The starting design is an 89-residue minibinder modelled against the Aste57867_2481 protein of Aphanomyces stellatus.

Target sequence: MATELDGMSVAIKSVDSFKQPEMLDQLQAECAAYTVLMSLQGDCIPILVRPAPVMLWEGLLDGIVLSLVTGRTLEAMGDDGIASIPRACRQRSLQDLDKIHKLGVLHGDIADRNLILHEVEGCPPRIVFVDFGFAETNCSANDVRFKGEVYNLCRILQLFGKMLL

Starting design: SLSYKDVKNKEELLDYLLEEVKEDNGITSVPDAVVDATKEFIDSLKEEEEGKFRLETEDGEIEVNAGDVRVLVGDINDPDEFVLYVLVN

In silico complex, binder last:
């Protein structure tokens, strides 16, 4: 849900813990991931504005408040749209994922629907990682799943062959 | 498995990278296209000191450590779908 909070556009993610108590684990995992990734907030991931729980007009909710990242998902762009993204922008996303992994975080759901092309007039475009609901923190530096996420990102971004990142 | 910290020269770098590909994919033989691409990249490196390499780029030379190089293969039946990249800090 998108709205404004203190003059900032935000996205609110909430769980009805009475109807969907199992979804609370995903909310907690996401909050933990954003906390570990604090140095990357507002850069390649959204800002965690409010951790769970939050007080909203409806009362206290099991939810989080994130900065709103405007733009299209790569899923909505399709293969031709993704290929039109500048190569430097797509390659920067590999560097950003490496930073996420170096902080011990596995995203857990690398997919074109969880990548937003954020464009600001006069600035280079950025691909932003969203939806850390399946994330794992405190992963070992040698976790083989990190390589799997990098390969999946390369496939989505159509980045094969030799690259200098 | 071998550690990138034990890599001292280009021959050992090649061995290390290809062993990582084998372990990642559960295979005993790396496709020729991937081997050739890896050798070509390694040939472009200059050995600076034991375990340290240099790569000439358009913007000058950068230092490359063994731990900064990645070779990833997702489908061994399509060896053209590989990624070789160097992380530059």
């Amino acid at each position: 849900m998108a709205t404004e909070l203190d003059g900032m556009s935000v996205a609110i993610k909430s769980v009805d813990s009475f109807k969907q108590p199992e979804m609370l684990d995903q909310l907690q995992a996401e909050c933990a991931a954003y906390t570990v990734l604090m140095s990357l907030q507002g850069d390649c991931i959204p800002i965690l504005v409010r951790p769970a729980p939050v007080m909203l007009w409806e009362g206290l909710l099991d939810g989080i408040v994130l900065s709103l990242v405007t733009g299209r998902t790569l899923e909505a762009m399709g293969d031709d749209g993704i290929a039109s993204i500048p190569r430097a922008c797509r390659q920067r996303s590999l560097q950003d994922l490496d930073k996420i992994h170096k902080l011990g975080v596995l995203h857990g759901d690398i997919a074109d629907r969880n990548l937003i092309l954020h464009e600001v007039e006069g600035c280079p475009p950025r691909i932003v990682f969203v939806d850390f609901g399946f994330a794992e923190t405190n992963c070992s530096a040698n976790d083989v799943r990190f390589k799997g996420e990098v390969y999946n990102l390369c496939r989505i971004l159509q980045l094969f062959g030799k690259m200098l990142l | 498995s071998l550690s990138y910290k034990d890599v001292k020269n280009k021959e050992e770098l090649l061995d290390y990278l290809l062993e990582e590909v084998k372990e990642d994919n559960g295979i005993t033989s790396v496709p020729d296209a991937v081997v050739d691409a890896t050798k070509e990249f390694i040939d472009s490196l200059k050995e600076e000191e034991e375990g340290k390499f240099r790569l000439e780029t358009e913007d000058g030379e950068i230092e490359v450590n063994a731990g900064d190089v990645r070779v990833l293969v997702g489908d061994i039946n399509d060896p053209d779908e590989f990624v070789l990249y160097v992380l530059v800090n």

The binder's fifth strand lies alongside the end of the target chain, where Phe82, Leu84, Val86 and the loop residue Val88 form backbone hydrogen bonds with target Gly161, Met163 and Leu165. Binder Leu55, Thr57 and Ile62 gather around target Leu164. The binder's first helix and fourth strand meet the target helix that carries Lys147, Val150 and Tyr151.

The structures and effects on binding described here are a prediction model's guesses, presumably sensible but never measured.

## Round 1: Leu72→Tyr

Binder Leu72, on the fourth strand, rests against target Lys147, Val150 and Tyr151. Replacing it with tyrosine is expected to hurt, so the starting design remains the current lead. The variant cannot be placed reliably on the target, which leaves its contacts unknown. The larger aromatic ring may fit poorly against the target helix.

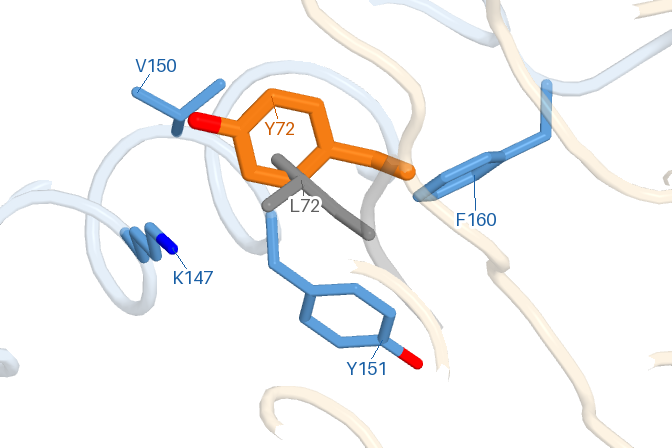
Leu72→Tyr beside target Lys147, Val150, Tyr151 and Phe160, with the old side chain in gray, the new one in orange and target residues in blue. Throughout, dashed lines are the polar contacts of just the one model drawn; the discussion ignores those that don't recur across predictions.

## Round 2: Val83→Asp

Val83, on the binder's fifth strand, touches target Cys154 and Phe160. Aspartate here is predicted to be harmful and is not kept. No dependable bound structure emerges, but a likely cause is the cost of taking a charged group out of water and setting it among nonpolar neighbours.

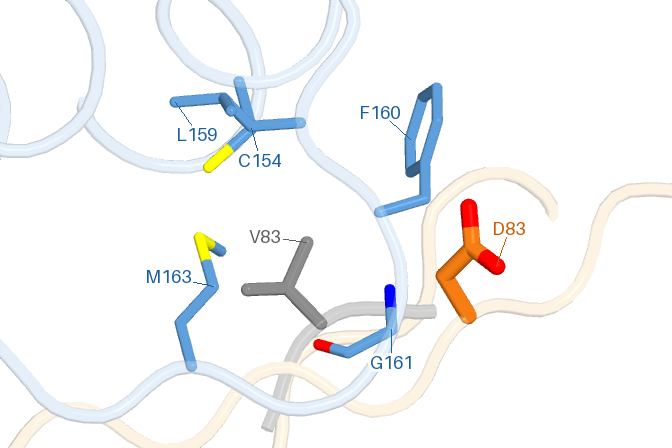
Val83→Asp laid onto the earlier design's pose, near target Cys154, Phe160 and Met163.

## Round 3: Leu55→Phe

From the second strand, binder Leu55 reaches target Leu164. The mutation to phenylalanine is expected to hurt, and the current lead stands. How this variant would dock is uncertain. Both side chains are hydrophobic, so the trouble may be shape: a flat, rigid ring need not fit where a branched leucine does.

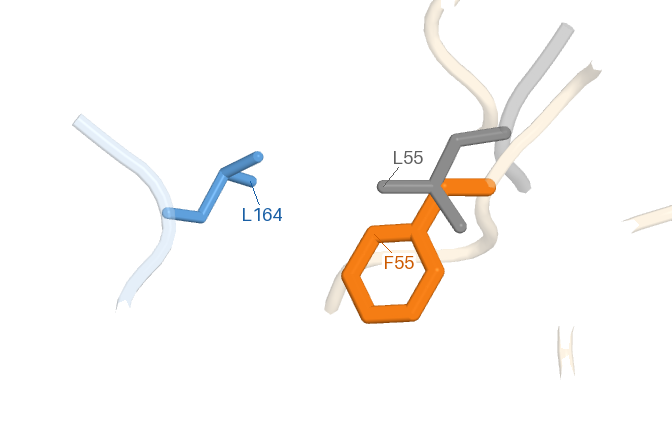
Leu55→Phe next to target Leu164.

## Round 4: Leu84→Pro

Binder Leu84 pairs its backbone with target Gly161 and Met163 and lies against Lys162. Proline is predicted to be harmful, so leucine stays. The model finds no convincing arrangement for the complex. Proline lacks the amide hydrogen that a strand donates to its partner and also restricts backbone angles, so it probably disrupts the pairing.

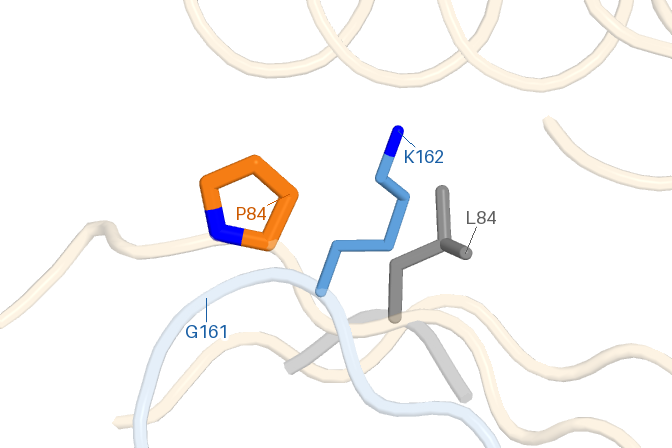
Leu84→Pro superimposed on the earlier design's pose, with target Gly161 and Lys162.

## Round 5: Asp75→Phe

Asp75 sits in a binder loop and only grazes target Tyr151. Putting phenylalanine there is expected to hurt, and the mutation is dropped. The variant's placement is unreliable, and so faint an original contact does not explain the result. Perhaps the loop needs a polar residue facing the water.

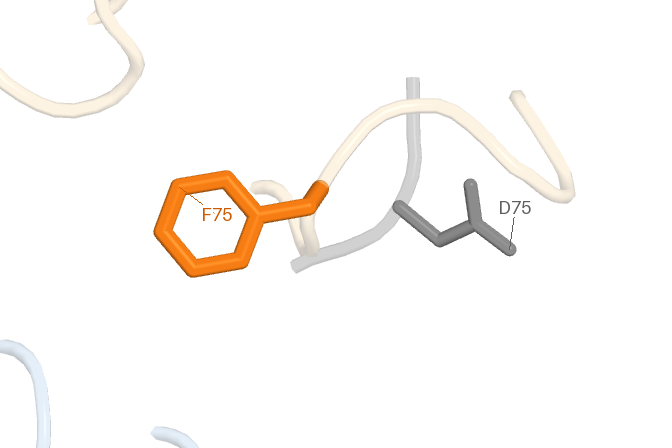
Asp75→Phe laid onto the earlier design's pose, with no target residue near enough to draw.

## Round 6: Ala37→Glu

Ala37, in the binder's second helix, has no consistent contact with the target. Glutamate is predicted to be helpful, and this variant becomes the current lead.

Glu37 lies against target Lys162, forming a salt bridge and a hydrogen bond involving the backbone. Binder Phe82 now touches that lysine too. The likely gain is that a longer, negatively charged side chain reaches a positive partner that alanine cannot.

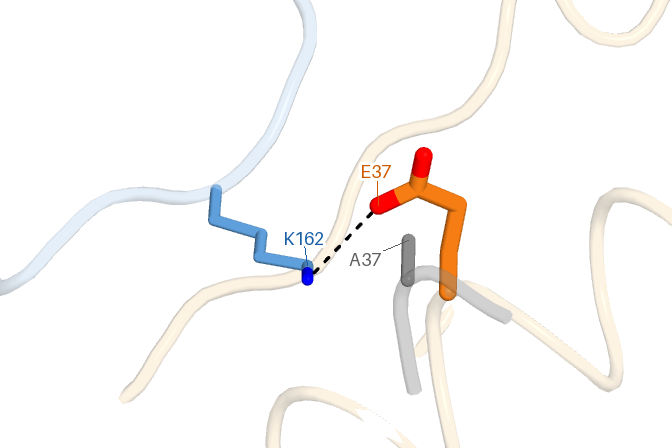
Ala37→Glu with target Lys162.

## Round 7: Leu55→Pro

Binder Leu55, the second-strand neighbour of target Leu164, now becomes proline. This is expected to hurt relative to the current lead and is not carried forward. There is no trustworthy pose to inspect, though proline may distort the strand. Taken with the phenylalanine result, it suggests that leucine suits both the backbone and the space here.

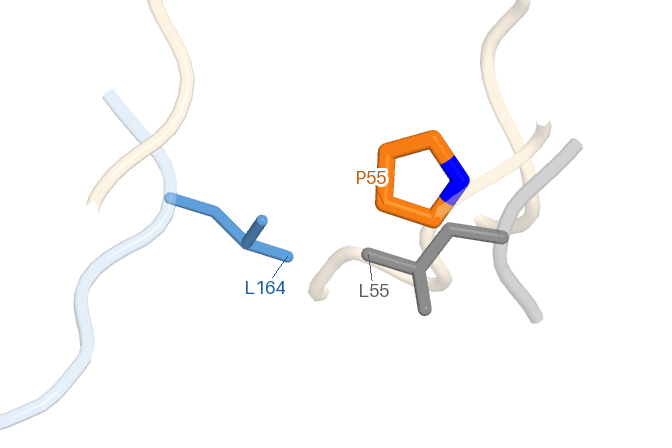
Leu55→Pro overlaid on the earlier design's pose, beside target Leu164.

## Round 8: Leu87→Asn

Near the end of the fifth strand, binder Leu87 contacts target Asp98 and Leu165. Asparagine is predicted to be very harmful, leaving the current lead unchanged. The bound arrangement becomes uncertain. Asparagine is close to leucine in size but polar and less suited to strands, so it may both lose hydrophobic contact with Leu165 and loosen the strand.

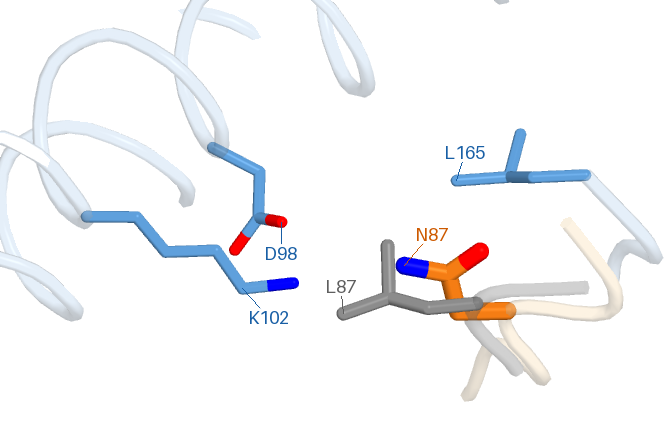
Leu87→Asn among target Asp98, Lys102 and Leu165.

## Round 9: Leu84→Phe

Phenylalanine replaces binder Leu84, which touches target Lys162 and shares backbone hydrogen bonds with Gly161 and Met163. The mutation is expected to hurt badly and is set aside. No reliable contacts can be read from the model.

Phenylalanine can make the backbone bonds that proline cannot, so those bonds alone seem insufficient. The position probably also needs a side chain that fits, and the ring may crowd its neighbours.

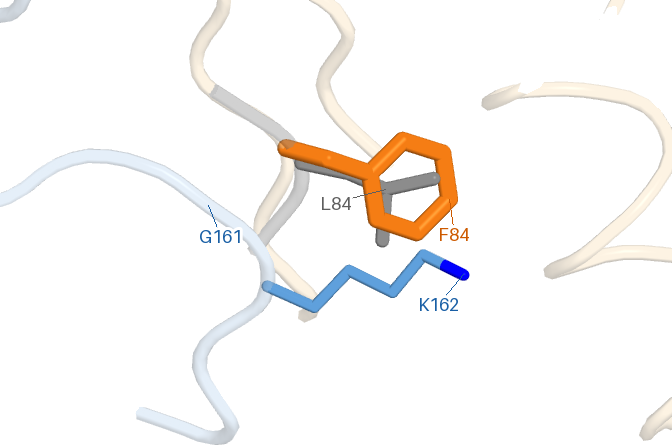
Leu84→Phe beside target Gly161 and Lys162.

## Round 10: Glu20→Tyr

Glu20, on the binder's first helix, forms a salt bridge with target Lys147. A tyrosine in its place is predicted to be harmful, so the current lead keeps glutamate. Tyr20 still leans on Lys147, but the charge pairing is gone. Contact alone apparently does not replace an opposite charge beside this lysine.

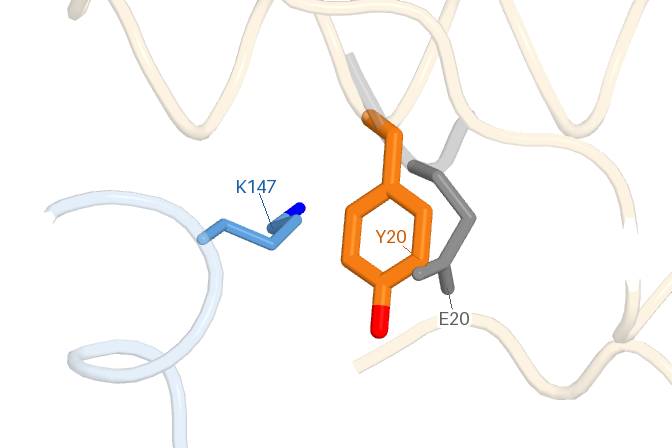
Glu20→Tyr with target Lys147.

## Round 11: Leu72→Val

Binder Leu72, which touches target Lys147, Val150 and Tyr151, is shortened to valine. The change is predicted to be harmless but brings no clear gain, and the current lead retains leucine.

Val72 keeps Lys147 and Tyr151 but no longer reaches Val150. Elsewhere, binder Asp24 picks up target Val144, while binder Leu84 loses touch with target Lys162. Position 72 seems to accept a smaller aliphatic residue more readily than a bulky tyrosine.

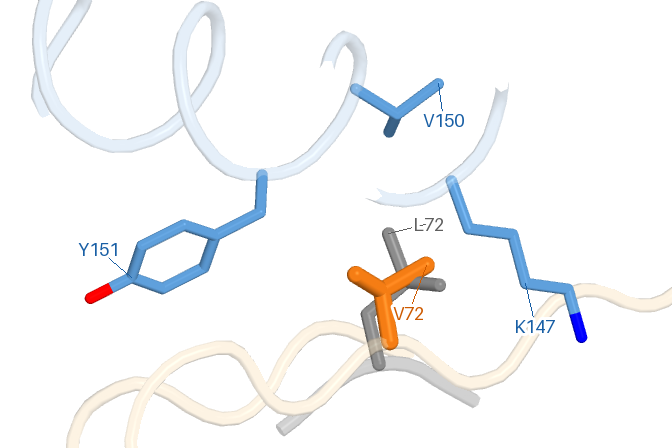
Leu72→Val against target Lys147, Val150 and Tyr151.

## Round 12: Val88→Arg

In the current lead, binder Val88 sits just past the fifth strand, touching target Leu165 and pairing with its backbone. Arginine is expected to help, and it joins Glu37 in the current lead.

Arg88 lies along both target Leu164 and Leu165, although the backbone pairing at this position drops out, as does binder Leu55's contact with Leu164. Arginine's long hydrocarbon stem may cover the leucines while its charged tip stays in water. The tip might also favor the negative terminus at Leu165, though the natural protein may continue beyond the sequence modelled.

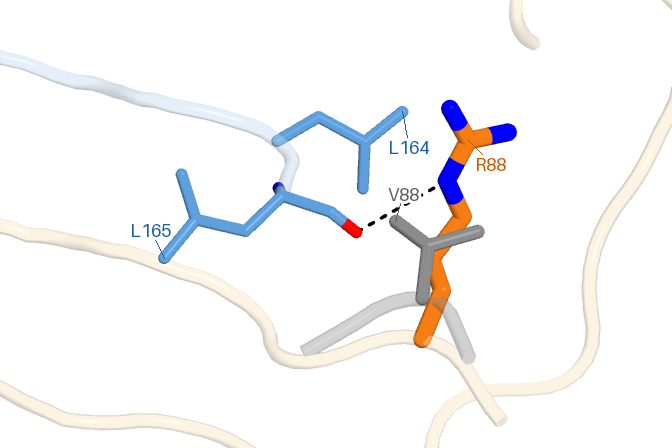
Val88→Arg alongside target Leu164 and Leu165.

## Round 13: Tyr85→Ile

Binder Tyr85, in the middle of the fifth strand, contacts target Val150, Met163 and Leu165. The mutation to isoleucine is predicted to be helpful and is added to the current lead.

Ile85 retains only Leu165, while binder Val83 gains contact with target Tyr151. These contacts do not readily explain the improvement. Isoleucine favors strand geometry, and its smaller size may let the surfaces settle together more comfortably.

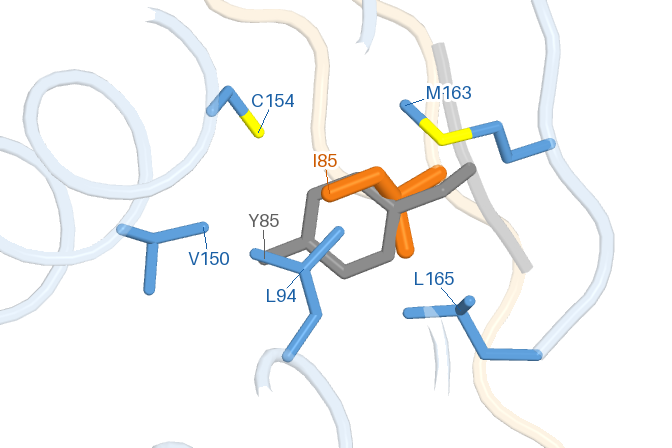
Tyr85→Ile with target Leu94, Val150, Cys154, Met163 and Leu165.

## Round 14: Gly74→Phe

Gly74, in a binder loop, just brushes target Tyr151. Phenylalanine here is expected to hurt a great deal, so glycine stays.

The ring does find partners in target Tyr151, Cys154, Arg155 and Phe160, and binder Val83 gains target Met163. However, binder Glu37 loses its hydrogen bond and close packing with target Lys162, and binder Phe82 also parts from that lysine. The added bulk may shift the binder, or the loop may need glycine's flexibility. New local contacts have to be weighed against changes across the whole interface.

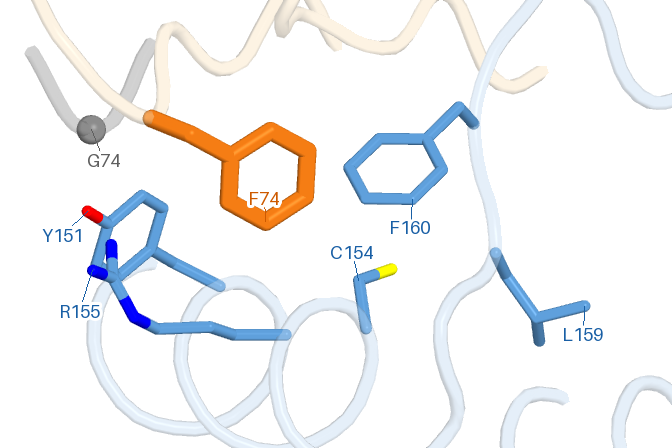
Gly74→Phe among target Tyr151, Cys154, Arg155, Leu159 and Phe160.

## Round 15: Glu81→Asp

In the current lead, binder Glu81 sits in the loop before the fifth strand, hydrogen bonding to target Tyr151 and touching Phe160. Shortening it to aspartate is expected to help, and the variant becomes the current lead.

Asp81 keeps the hydrogen bond and rests against Tyr151 instead of Phe160. Binder Arg70 gains a salt bridge with target Asp98, binder Phe82 moves its packing from target Lys162 to Gly161, and binder Val83 leaves Tyr151. The same charge on a shorter arm plausibly lets the binder seat itself more favorably.

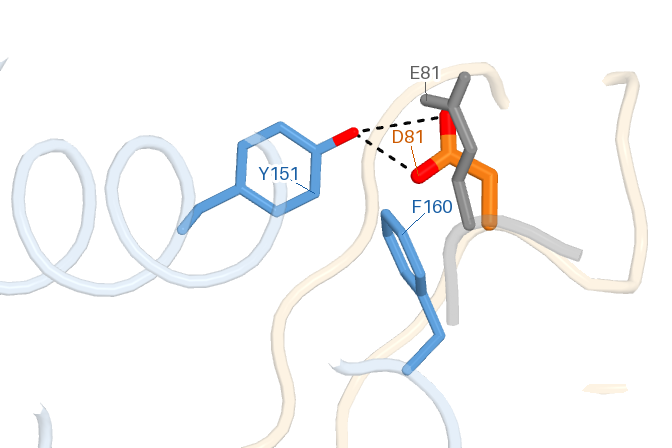
Glu81→Asp near target Tyr151 and Phe160.

## The resulting design

The best design overall is Ala37→Glu + Glu81→Asp + Tyr85→Ile + Val88→Arg. Together, these mutations are predicted to be very helpful compared with the start, and the interface is modelled with confidence.

Final design: SLSYKDVKNKEELLDYLLEEVKEDNGITSVPDAVVDETKEFIDSLKEEEEGKFRLETEDGEIEVNAGDVRVLVGDINDPDDFVLIVLRN

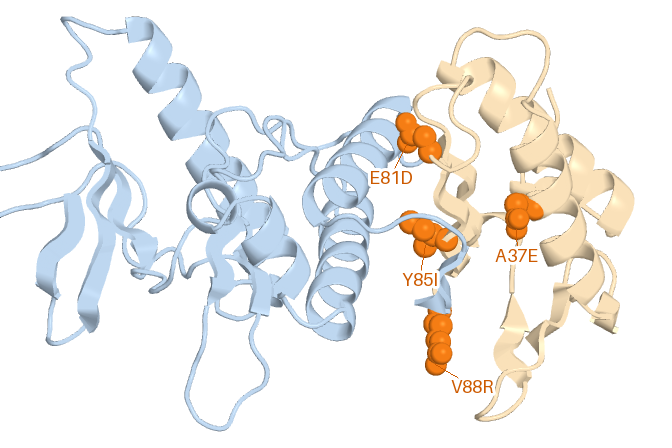
The whole final complex, with the target in pale blue, the binder in pale orange and the side chains that differ from the start as orange spheres.

The predictions favor a binder that pairs a strand with the end of this target, using the backbone of positions 82, 84 and 86 against target Gly161, Met163 and Leu165. The preferred side chains along that strand are mostly aliphatic: Val83 against target Cys154 and Phe160, Leu84 beside Lys162, and Ile85 and Leu87 against Leu165. Nearby, leucine suits binder position 55, which touches target Leu164 again in the final model, and either leucine or valine suits position 72.

Around this core, the predictions favor complementary charges and polar partners. Binder Glu20 and Asp24 meet target Lys147, binder Glu37 and Glu40 meet target Lys162, and binder Arg70 meets target Asp98. A short acid at binder position 81 hydrogen bonds to target Tyr151, while arginine at 88 covers target Leu164 and Leu165 and, in the final model, hydrogen bonds to the latter's backbone.

On the binder, the predictions argue against proline at strand positions 55 and 84, aspartate at 83 or asparagine at 87 where hydrophobic residues fit, trading the charge at 20 for tyrosine, and adding aromatic bulk at 55, 72, 74, 75 or 84.